The target is an EthD domain-containing protein from Pleosporales.

Target sequence: MAATPATKYPVVLVTVATRKEGVTRAEFYKHNETYYAPLLEQKAGKVHPLAWNRLYHVDESEAPIGLSRVLIGSDSADDVFDWDCKGEMVFADELHLQQFITFMHSEEALVVLAEEEKFADPTKTKLLVMKRGGCEIGL

Starting binder, an 83-residue minibinder: MSDKVLEKPLGFNAFVFVKDKNGKQFYIVGNFVVKSRKELEEKLLKALEELIKKHPDIDRKLAEEQIEKNLNFFEKRVRQREQ

Computed backbone of the complex, before any changes:
Amino acid sequence: MAATPATKYPVVLVTVATRKEGVTRAEFYKHNETYYAPLLEQKAGKVHPLAWNRLYHVDESEAPIGLSRVLIGSDSADDVFDWDCKGEMVFADELHLQQFITFMHSEEALVVLAEEEKFADPTKTKLLVMKRGGCEIGL
Amino acid sequence: MSDKVLEKPLGFNAFVFVKDKNGKQFYIVGNFVVKSRKELEEKLLKALEELIKKHPDIDRKLAEEQIEKNLNFFEKRVRQREQ
């Protein structure tokens, strides 16, 4: 077994979010990127994650050349890709994660949680604390 | 008050910090779709029991205090939703 040293910032909160009924993927993307993410950063302040990486699905009409030809459907209702945004929040350590969660369970975070309900469906949200492995871009 | 049942379920992101007697930290983390404080409490206590089966040295009193904090915040979310 070849062990790889842990990455510098291994503590990650992984989330998946699903758009609210009646919200298009384009509207969900725009609101999450241009309003919701800045709001969370503003309210969290010093306890905001070091980075919050977000992944979205592409439509065939929006796909880069070549990518639109790789349509991989799923026959299962339990499709692991059945979400509208997958997020990875990177923390300095476990203490930083705990500070962020403490903020998210505070009065100051209520406005953030209410805003989420305007464009996302929290009954379909999933989250898990995970370990981040290495990065191959080497930069 | 504590027996109120919501007409629509609320998706609540729970986070329960627990420690064992050596100070090692664990988390109960999840999104719980529930209609009442009691339902959330039952689900969190069930998750705690499963965690303790794997890690018997967990400080149950601390975990139950953290569950109570989650339940209190759930009630704040319910009141906010009713505005």
């Amino acid at each position: 077994m070849a062990a790889t040293p842990a990455t510098k910032y291994p503590v990650v909160l992984v989330t998946v979010a699903t758009r609210k009924e009646g919200v298009t993927r384009a509207e969900f993307y725009k609101h999450n990127e241009t309003y919701y993410a800045p709001l969370l950063e503003q309210k969290a302040g010093k306890v905001h994650p070091l980075a919050w990486n977000r992944l979205y699905h592409v439509d065939e009409s929006e796909a880069p050349i070549g990518l639109s030809r790789v349509l991989i459907g799923s026959d299962s209702a339990d499709d692991v890709f059945d979400w509208d945004c997958k997020g990875e929040m990177v923390f300095a350590d476990e203490l930083h994660l705990q500070q962020f969660i403490t903020f998210m369970h505070s009065e100051e975070a209520l406005v953030v949680l209410a805003e989420e309900e305007k464009f996302a469906d929290p009954t379909k949200t999933k989250l898990l604390v995970m370990k981040r492995g290495g990065c191959e871009i080497g930069l | 008050m504590s027996d109120k049942v919501l007409e629509k379920p609320l998706g609540f992101n729970a986070f329960v910090f627990v420690k064992d007697k050596n100070g090692k930290q664990f988390y109960i983390v999840g999104n719980f779709v529930v209609k009442s404080r009691k339902e959330l409490e039952e689900k969190l206590l069930k998750a705690l029991e499963e965690l303790i089966k794997k890690h018997p040295d967990i400080d149950r009193k601390l975990a139950e205090e953290q569950i109570e904090k989650n339940l209190n915040f759930f009630e704040k979310r319910v009141r906010q939703r009713e505005q």

All structures and changes in binding described here come from computation, and none has been measured.

## Round 1

Consider Phe17 to Ser together with Val33 to Asn. Relative to the starting design, our first incumbent, predicted affinity is lowered.

Phe17, on the binder's first strand, rests against the target's Gln98 and Ile101, whereas the small serine only grazes Gln98. On the second strand, Asn33 keeps valine's contact with target Thr123 and adds a hydrogen bond to its backbone. The binder's hydrogen bond to Gln98 also passes from Gln25 to Tyr27. Losing the aromatic ring is a plausible cost, though the swaps cannot be separated.

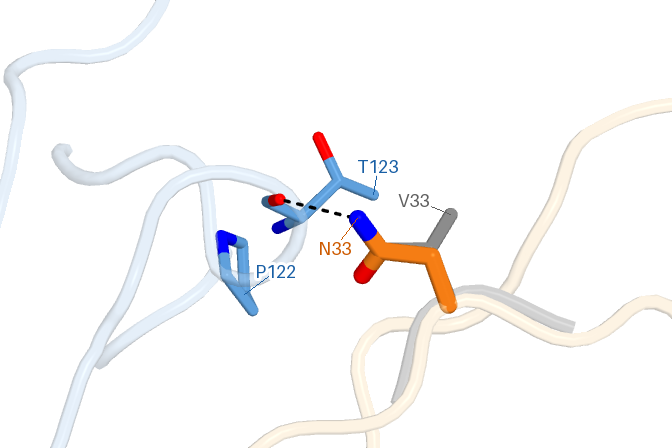
Val33 to Asn beside target Pro122 and Thr123, with the old side chain gray, the new one orange and the target's residues blue. The close-ups each come from a single predicted structure, whose polar contacts are dashed; the text goes by what most predictions agree on, which may be fewer bonds.

## Round 2

Once Phe73 to Trp and Lys76 to Leu are made, the modelled interaction with the target is undermined.

Both sit on the binder's second helix. Phe73 nestles among the target's His105, Ser106, Leu110 and Leu113, while the larger tryptophan lies against Ile101 and His105, away from the leucines. Leu76 touches Ser106, Glu107 and Leu110 but cannot keep lysine's salt bridge to Glu107. Either loss may outweigh the new contacts, which include binder Phe12 against His105.

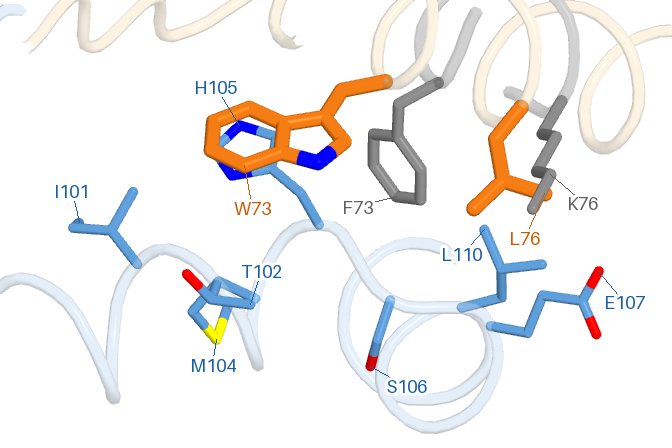
Phe73 to Trp and Lys76 to Leu, with target Ile101, His105, Ser106, Glu107 and Leu110.

## Round 3

Swapping Gln25 to Lys and Val33 to Thr leaves a binder that is predicted to be weaker.

On the second strand, position 25 trades a hydrogen bond to target Gln98 for a salt bridge to Glu94. Thr33 stays against target Thr123 and also hydrogen bonds to its backbone. The contacts alone do not explain the decline, although polar groups often gain little by exchanging water for a protein partner.

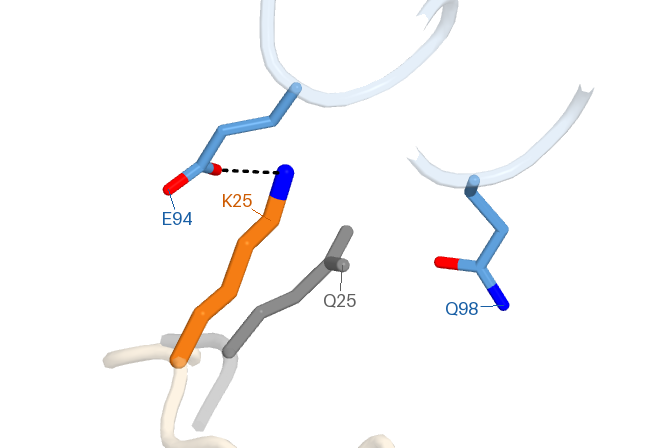
Gln25 to Lys, with target Glu94 and Gln98.

## Round 4

With Arg77 to Trp, the predicted affinity of the binder for the target rises.

Arg77, on the second helix, lies across the target's Leu110 and Leu113 and forms a salt bridge with Glu117. Tryptophan lies against the same residues, and its broad ring probably covers the leucines better. Binder Arg81, a helical turn along, takes over the salt bridge, so the charge pairing survives. This design becomes the incumbent.

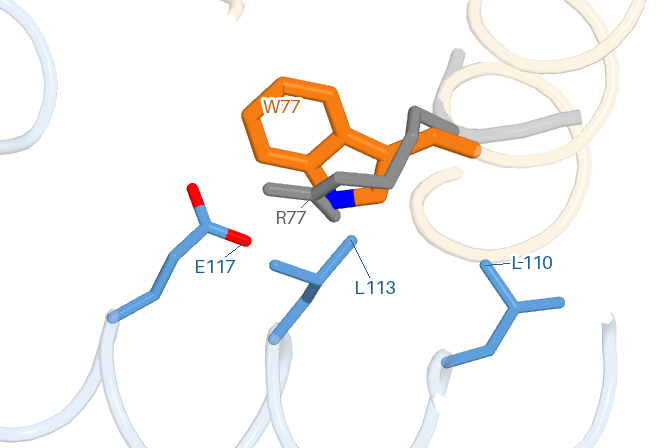
Arg77 to Trp, with target Leu110, Leu113 and Glu117.

## Round 5

Here Phe73 to Val lowers predicted binding sharply.

The complex can no longer be modelled with confidence, so valine's contacts are unknown. A short, branched side chain probably cannot span the target surface from His105 to Leu113 as phenylalanine does.

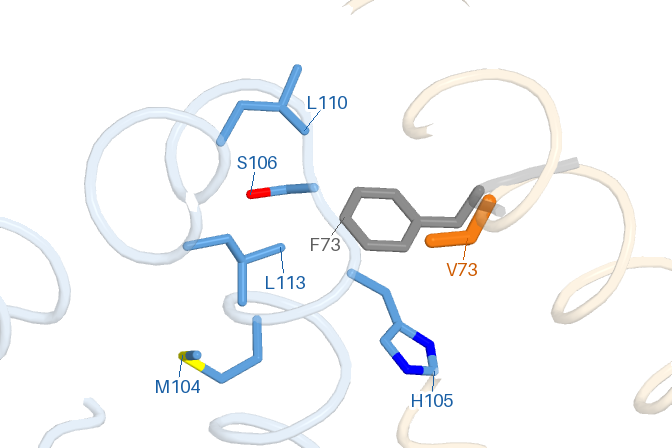
Phe73 to Val, with target His105, Ser106, Leu110 and Leu113.

## Round 6

Consider Asn31 to Tyr with Phe73 to His. Against the incumbent, computed affinity is greatly reduced.

No reliable binding arrangement emerges. In the incumbent, Asn31 on the second strand hydrogen bonds to the backbone of target Pro122 and leans on Thr125, a fit that a bulky tyrosine may spoil. Histidine keeps a ring at 73, but a smaller, more polar one that should suit the target's leucines less well. Either swap could be responsible.

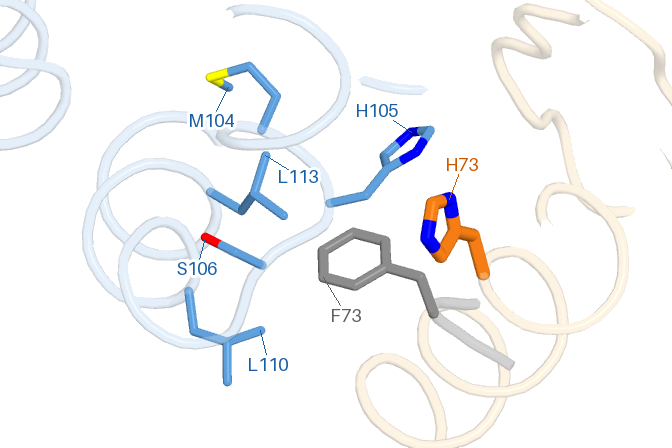
Phe73 to His, with target Met104, His105, Leu110 and Leu113.

## Round 7

Once Phe73 to Leu is made, the predicted interaction is severely undermined.

Leucine is hydrophobic and longer than valine, yet the binder's placement is again uncertain. This suggests that the site formed by target His105, Ser106, Leu110 and Leu113 needs phenylalanine's size and flat shape as well as its nonpolar character.

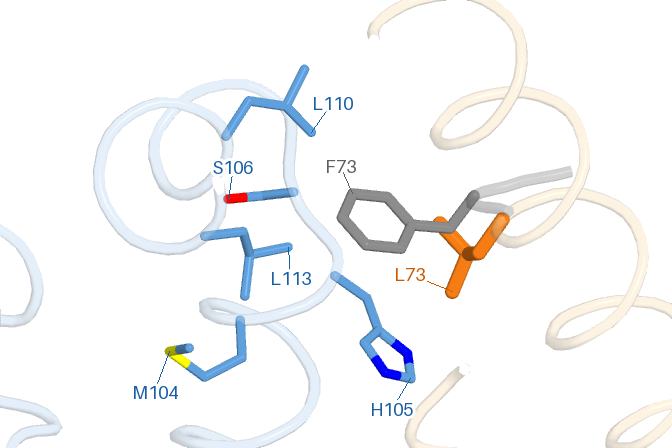
Phe73 to Leu, with target His105, Ser106, Leu110 and Leu113.

## Round 8

Swapping Gly30 to Lys and Val33 to Glu yields a much weaker binder in the prediction.

Gly30, on the second strand, just brushes target Leu127, and lysine finds no lasting partner on the target. Glu33 still lies against Thr123. Elsewhere, binder Phe15 gains contact with His105 and Trp77 with Ala114, so the contacts do not account for the drop. Position 33 has now turned polar in three losing designs, though never on its own.

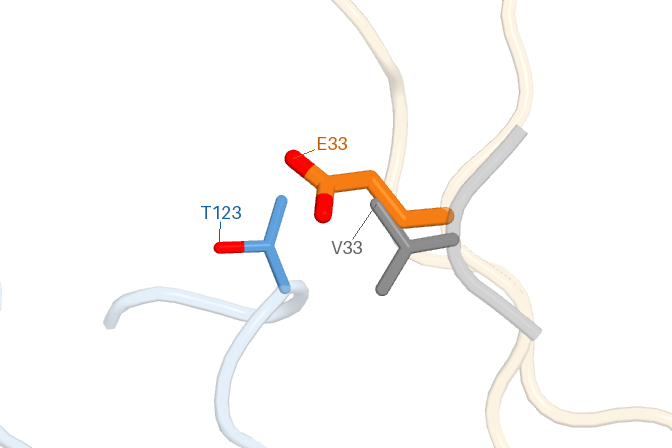
Val33 to Glu, with target Thr123.

## Round 9

With Tyr27 to Ser and Gly30 to Glu, computed affinity rises.

Both are on the second strand. Serine gives up tyrosine's hydrogen bond to target Glu94 and makes no stable contact, while Glu30, like glycine, only skims Leu127. The gains appear elsewhere, as binder Phe12 and Phe15 settle against His105, and Lys76 against Glu107. The pair may act indirectly by adjusting how the binder sits, but neither swap can be credited alone. Both join Trp77 in the new incumbent.

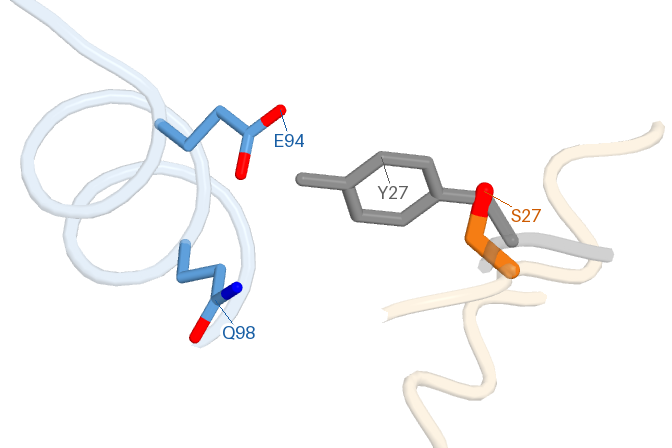
Tyr27 to Ser, with target Glu94 and Gln98.

## Round 10

Here Phe15 to Leu and Phe73 to His lower modelled binding steeply.

Phe15, on the first strand, covers the target's Ile101, His105 and Leu127, and Phe73 also presses on His105. With both replaced by smaller side chains, there is no trustworthy model of the complex. Since other changes at 73 are very costly by themselves, this says little about Leu15.

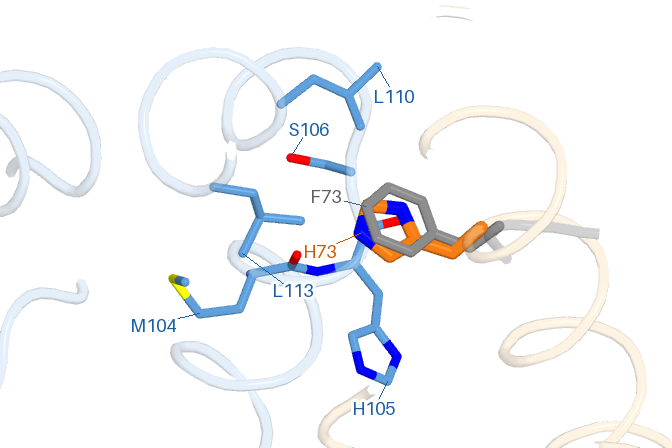
Phe73 to His, with target His105, Ser106, Leu110 and Leu113.

## Round 11

Consider Asn31 to Arg. Relative to the incumbent, predicted affinity is far lower.

Arginine keeps the hydrogen bond to the backbone of target Pro122, adds one to the backbone of Thr125 and reaches Leu127. Meanwhile, binder Val29 loses its hold on Leu127. The long, charged side chain seems to displace a useful hydrophobic contact. Together with the tyrosine in round 6, this suggests that position 31 has little room for bulk.

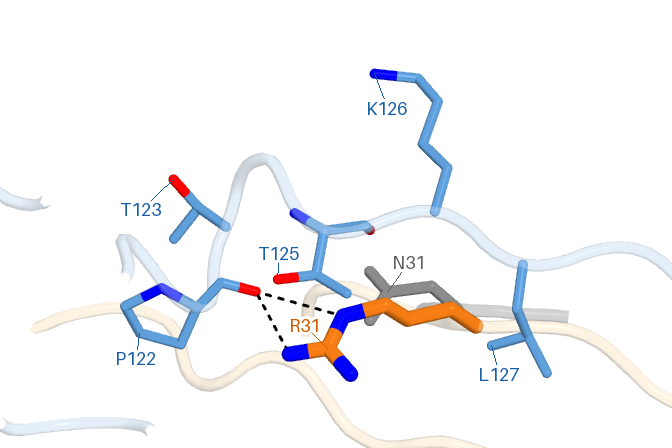
Arg31 in place of Asn, with target Pro122, Thr125 and Leu127.

## Round 12

Once Phe12 to Trp and Glu30 to Asp are made, the computed interaction is badly weakened.

Phe12, on the first strand, rests on target His105, but tryptophan leaves it and makes only glancing contact with Leu113. Asp30 is as marginal against Leu127 as glutamate, and binder Phe15 picks up target Leu13. The lost His105 contact is the most visible cost, although the shorter acid could also affect the binder's own strand.

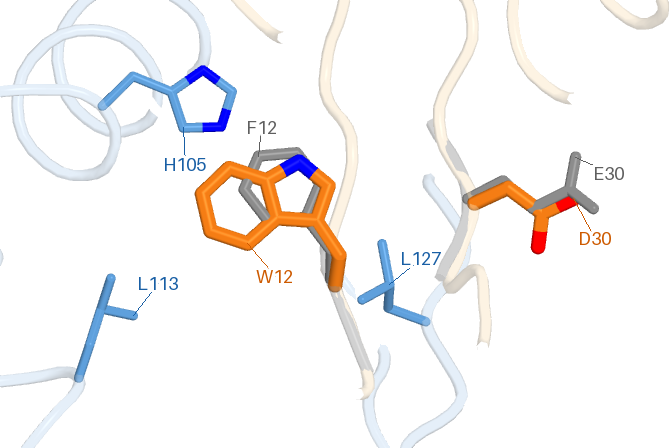
Phe12 to Trp and Glu30 to Asp, with target His105, Leu113 and Leu127.

## Round 13

Swapping Trp77 to Lys leaves the binder weaker by prediction.

Tryptophan covers the target's Leu110, Leu113, Ala114 and Glu117. Lysine hardly reaches Glu117 and leaves the rest, and binder Arg81 no longer lies snugly against that glutamate. As in round 4, this position appears to reward nonpolar coverage over positive charge.

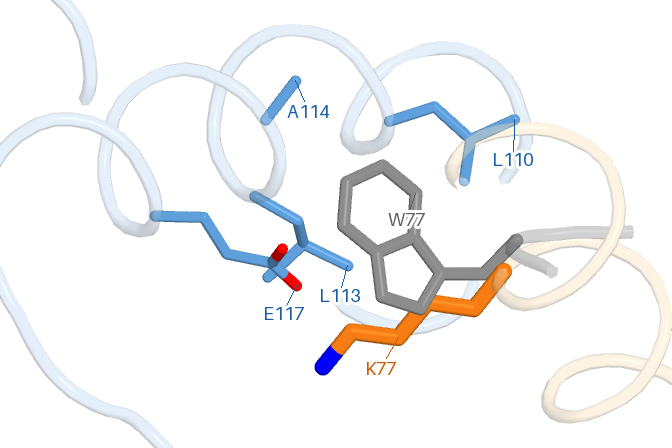
Trp77 to Lys, with target Leu110, Leu113, Ala114 and Glu117.

## Round 14

With Pro9 to Val and Asn70 to Arg, predicted affinity falls a long way.

Pro9, in a loop, only grazes target Thr123, and Asn70, on the second helix, only grazes His105. Even so, the variant cannot be placed on the target with confidence. Proline may help shape its loop, or arginine may crowd the area around His105, but the contacts do not settle the cause.

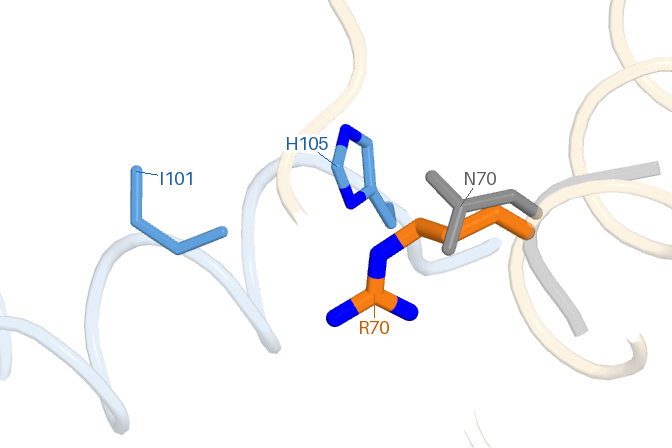
Asn70 to Arg, with target Ile101 and His105.

## Round 15

Here Asn13 to Leu lowers predicted binding.

This first-strand residue hydrogen bonds to target His105 through its own backbone and touches Leu127, and leucine preserves both. Binder Asn31 even gains a hydrogen bond to the backbone of Thr125. Nothing in these contacts explains the loss.

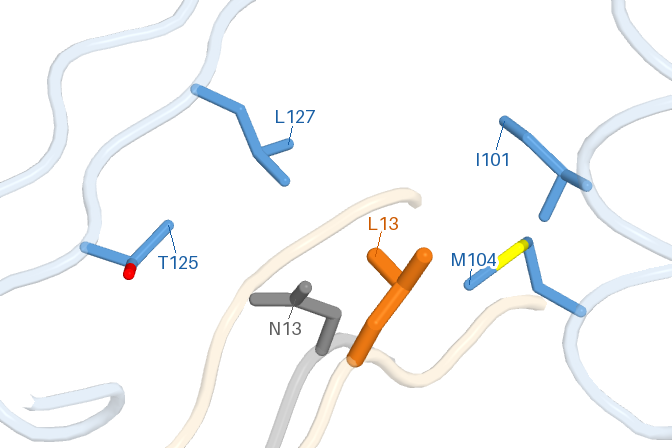
Asn13 to Leu, with target Ile101, Met104, Thr125 and Leu127.

## Round 16

Consider Leu10 to Lys with Val29 to Ile. Compared with the incumbent, modelled affinity is lowered.

At position 10, on the first strand, both side chains merely skim target Glu117 and Thr123. On the second strand, Ile29 keeps valine's contacts with Leu127 and Val129 and extends to Ile101, while binder Trp77 loses Ala114. The extra bulk might nudge the binder out of position, but the lysine could equally be at fault.

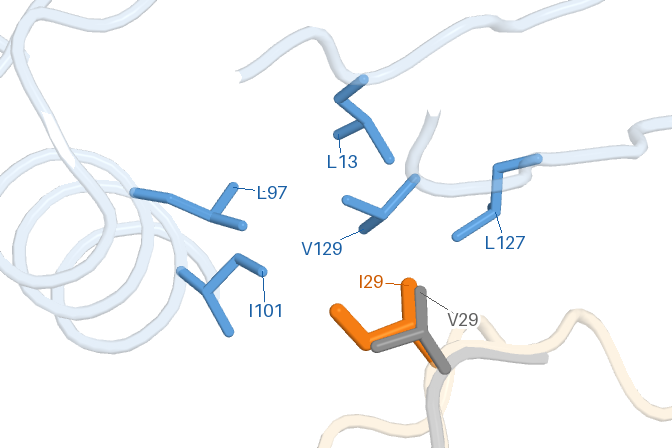
Val29 to Ile, with target Ile101, Leu127 and Val129.

## The final design and what the target wants

The best design is the incumbent from round 9, carrying Tyr27 to Ser, Gly30 to Glu and Arg77 to Trp. It is predicted to bind far better than the starting design, with a confidently modelled interface.

Final sequence: MSDKVLEKPLGFNAFVFVKDKNGKQFSIVENFVVKSRKELEEKLLKALEELIKKHPDIDRKLAEEQIEKNLNFFEKWVRQREQ

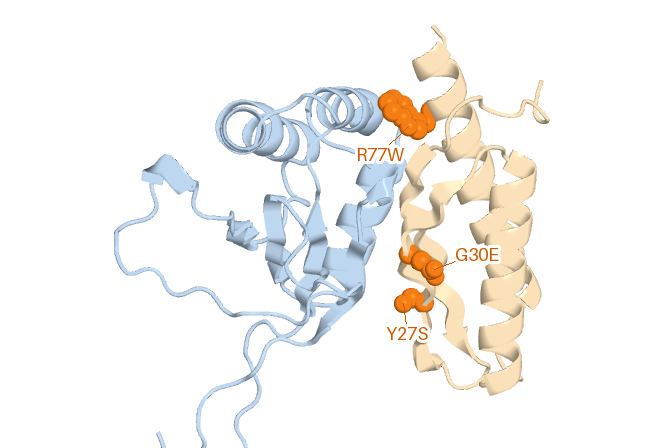
The final complex, with the target pale blue, the binder pale orange and the side chains that differ from the start as orange spheres.

The predictions favor aromatic coverage of the target's helical surface. The clearest preferences are for Phe at binder position 73, against His105, Ser106, Leu110 and Leu113, and Trp at 77, across Leu110, Leu113, Ala114 and Glu117. Alongside them, the binder's Lys76 and Arg81 supply positive partners for Glu107 and Glu117.

On the binder's strands, the favored design keeps Phe12, Phe15 and Phe17 over the target's Gln98, Ile101, His105 and Leu127, with compact valines at 29 and 33, although these positions are changed only in pairs. Asparagine is preferred to leucine at 13 and to arginine at 31, where it bonds to the backbone of target Pro122. Ser27 and Glu30 are supported only as a combination.

The predictions argue against smaller aliphatic side chains at 73, a positive charge in place of Trp77, and bulk at 31. They also discourage trading hydrophobic packing for extra hydrogen bonds, since several designs that gain such a bond are still expected to bind less well.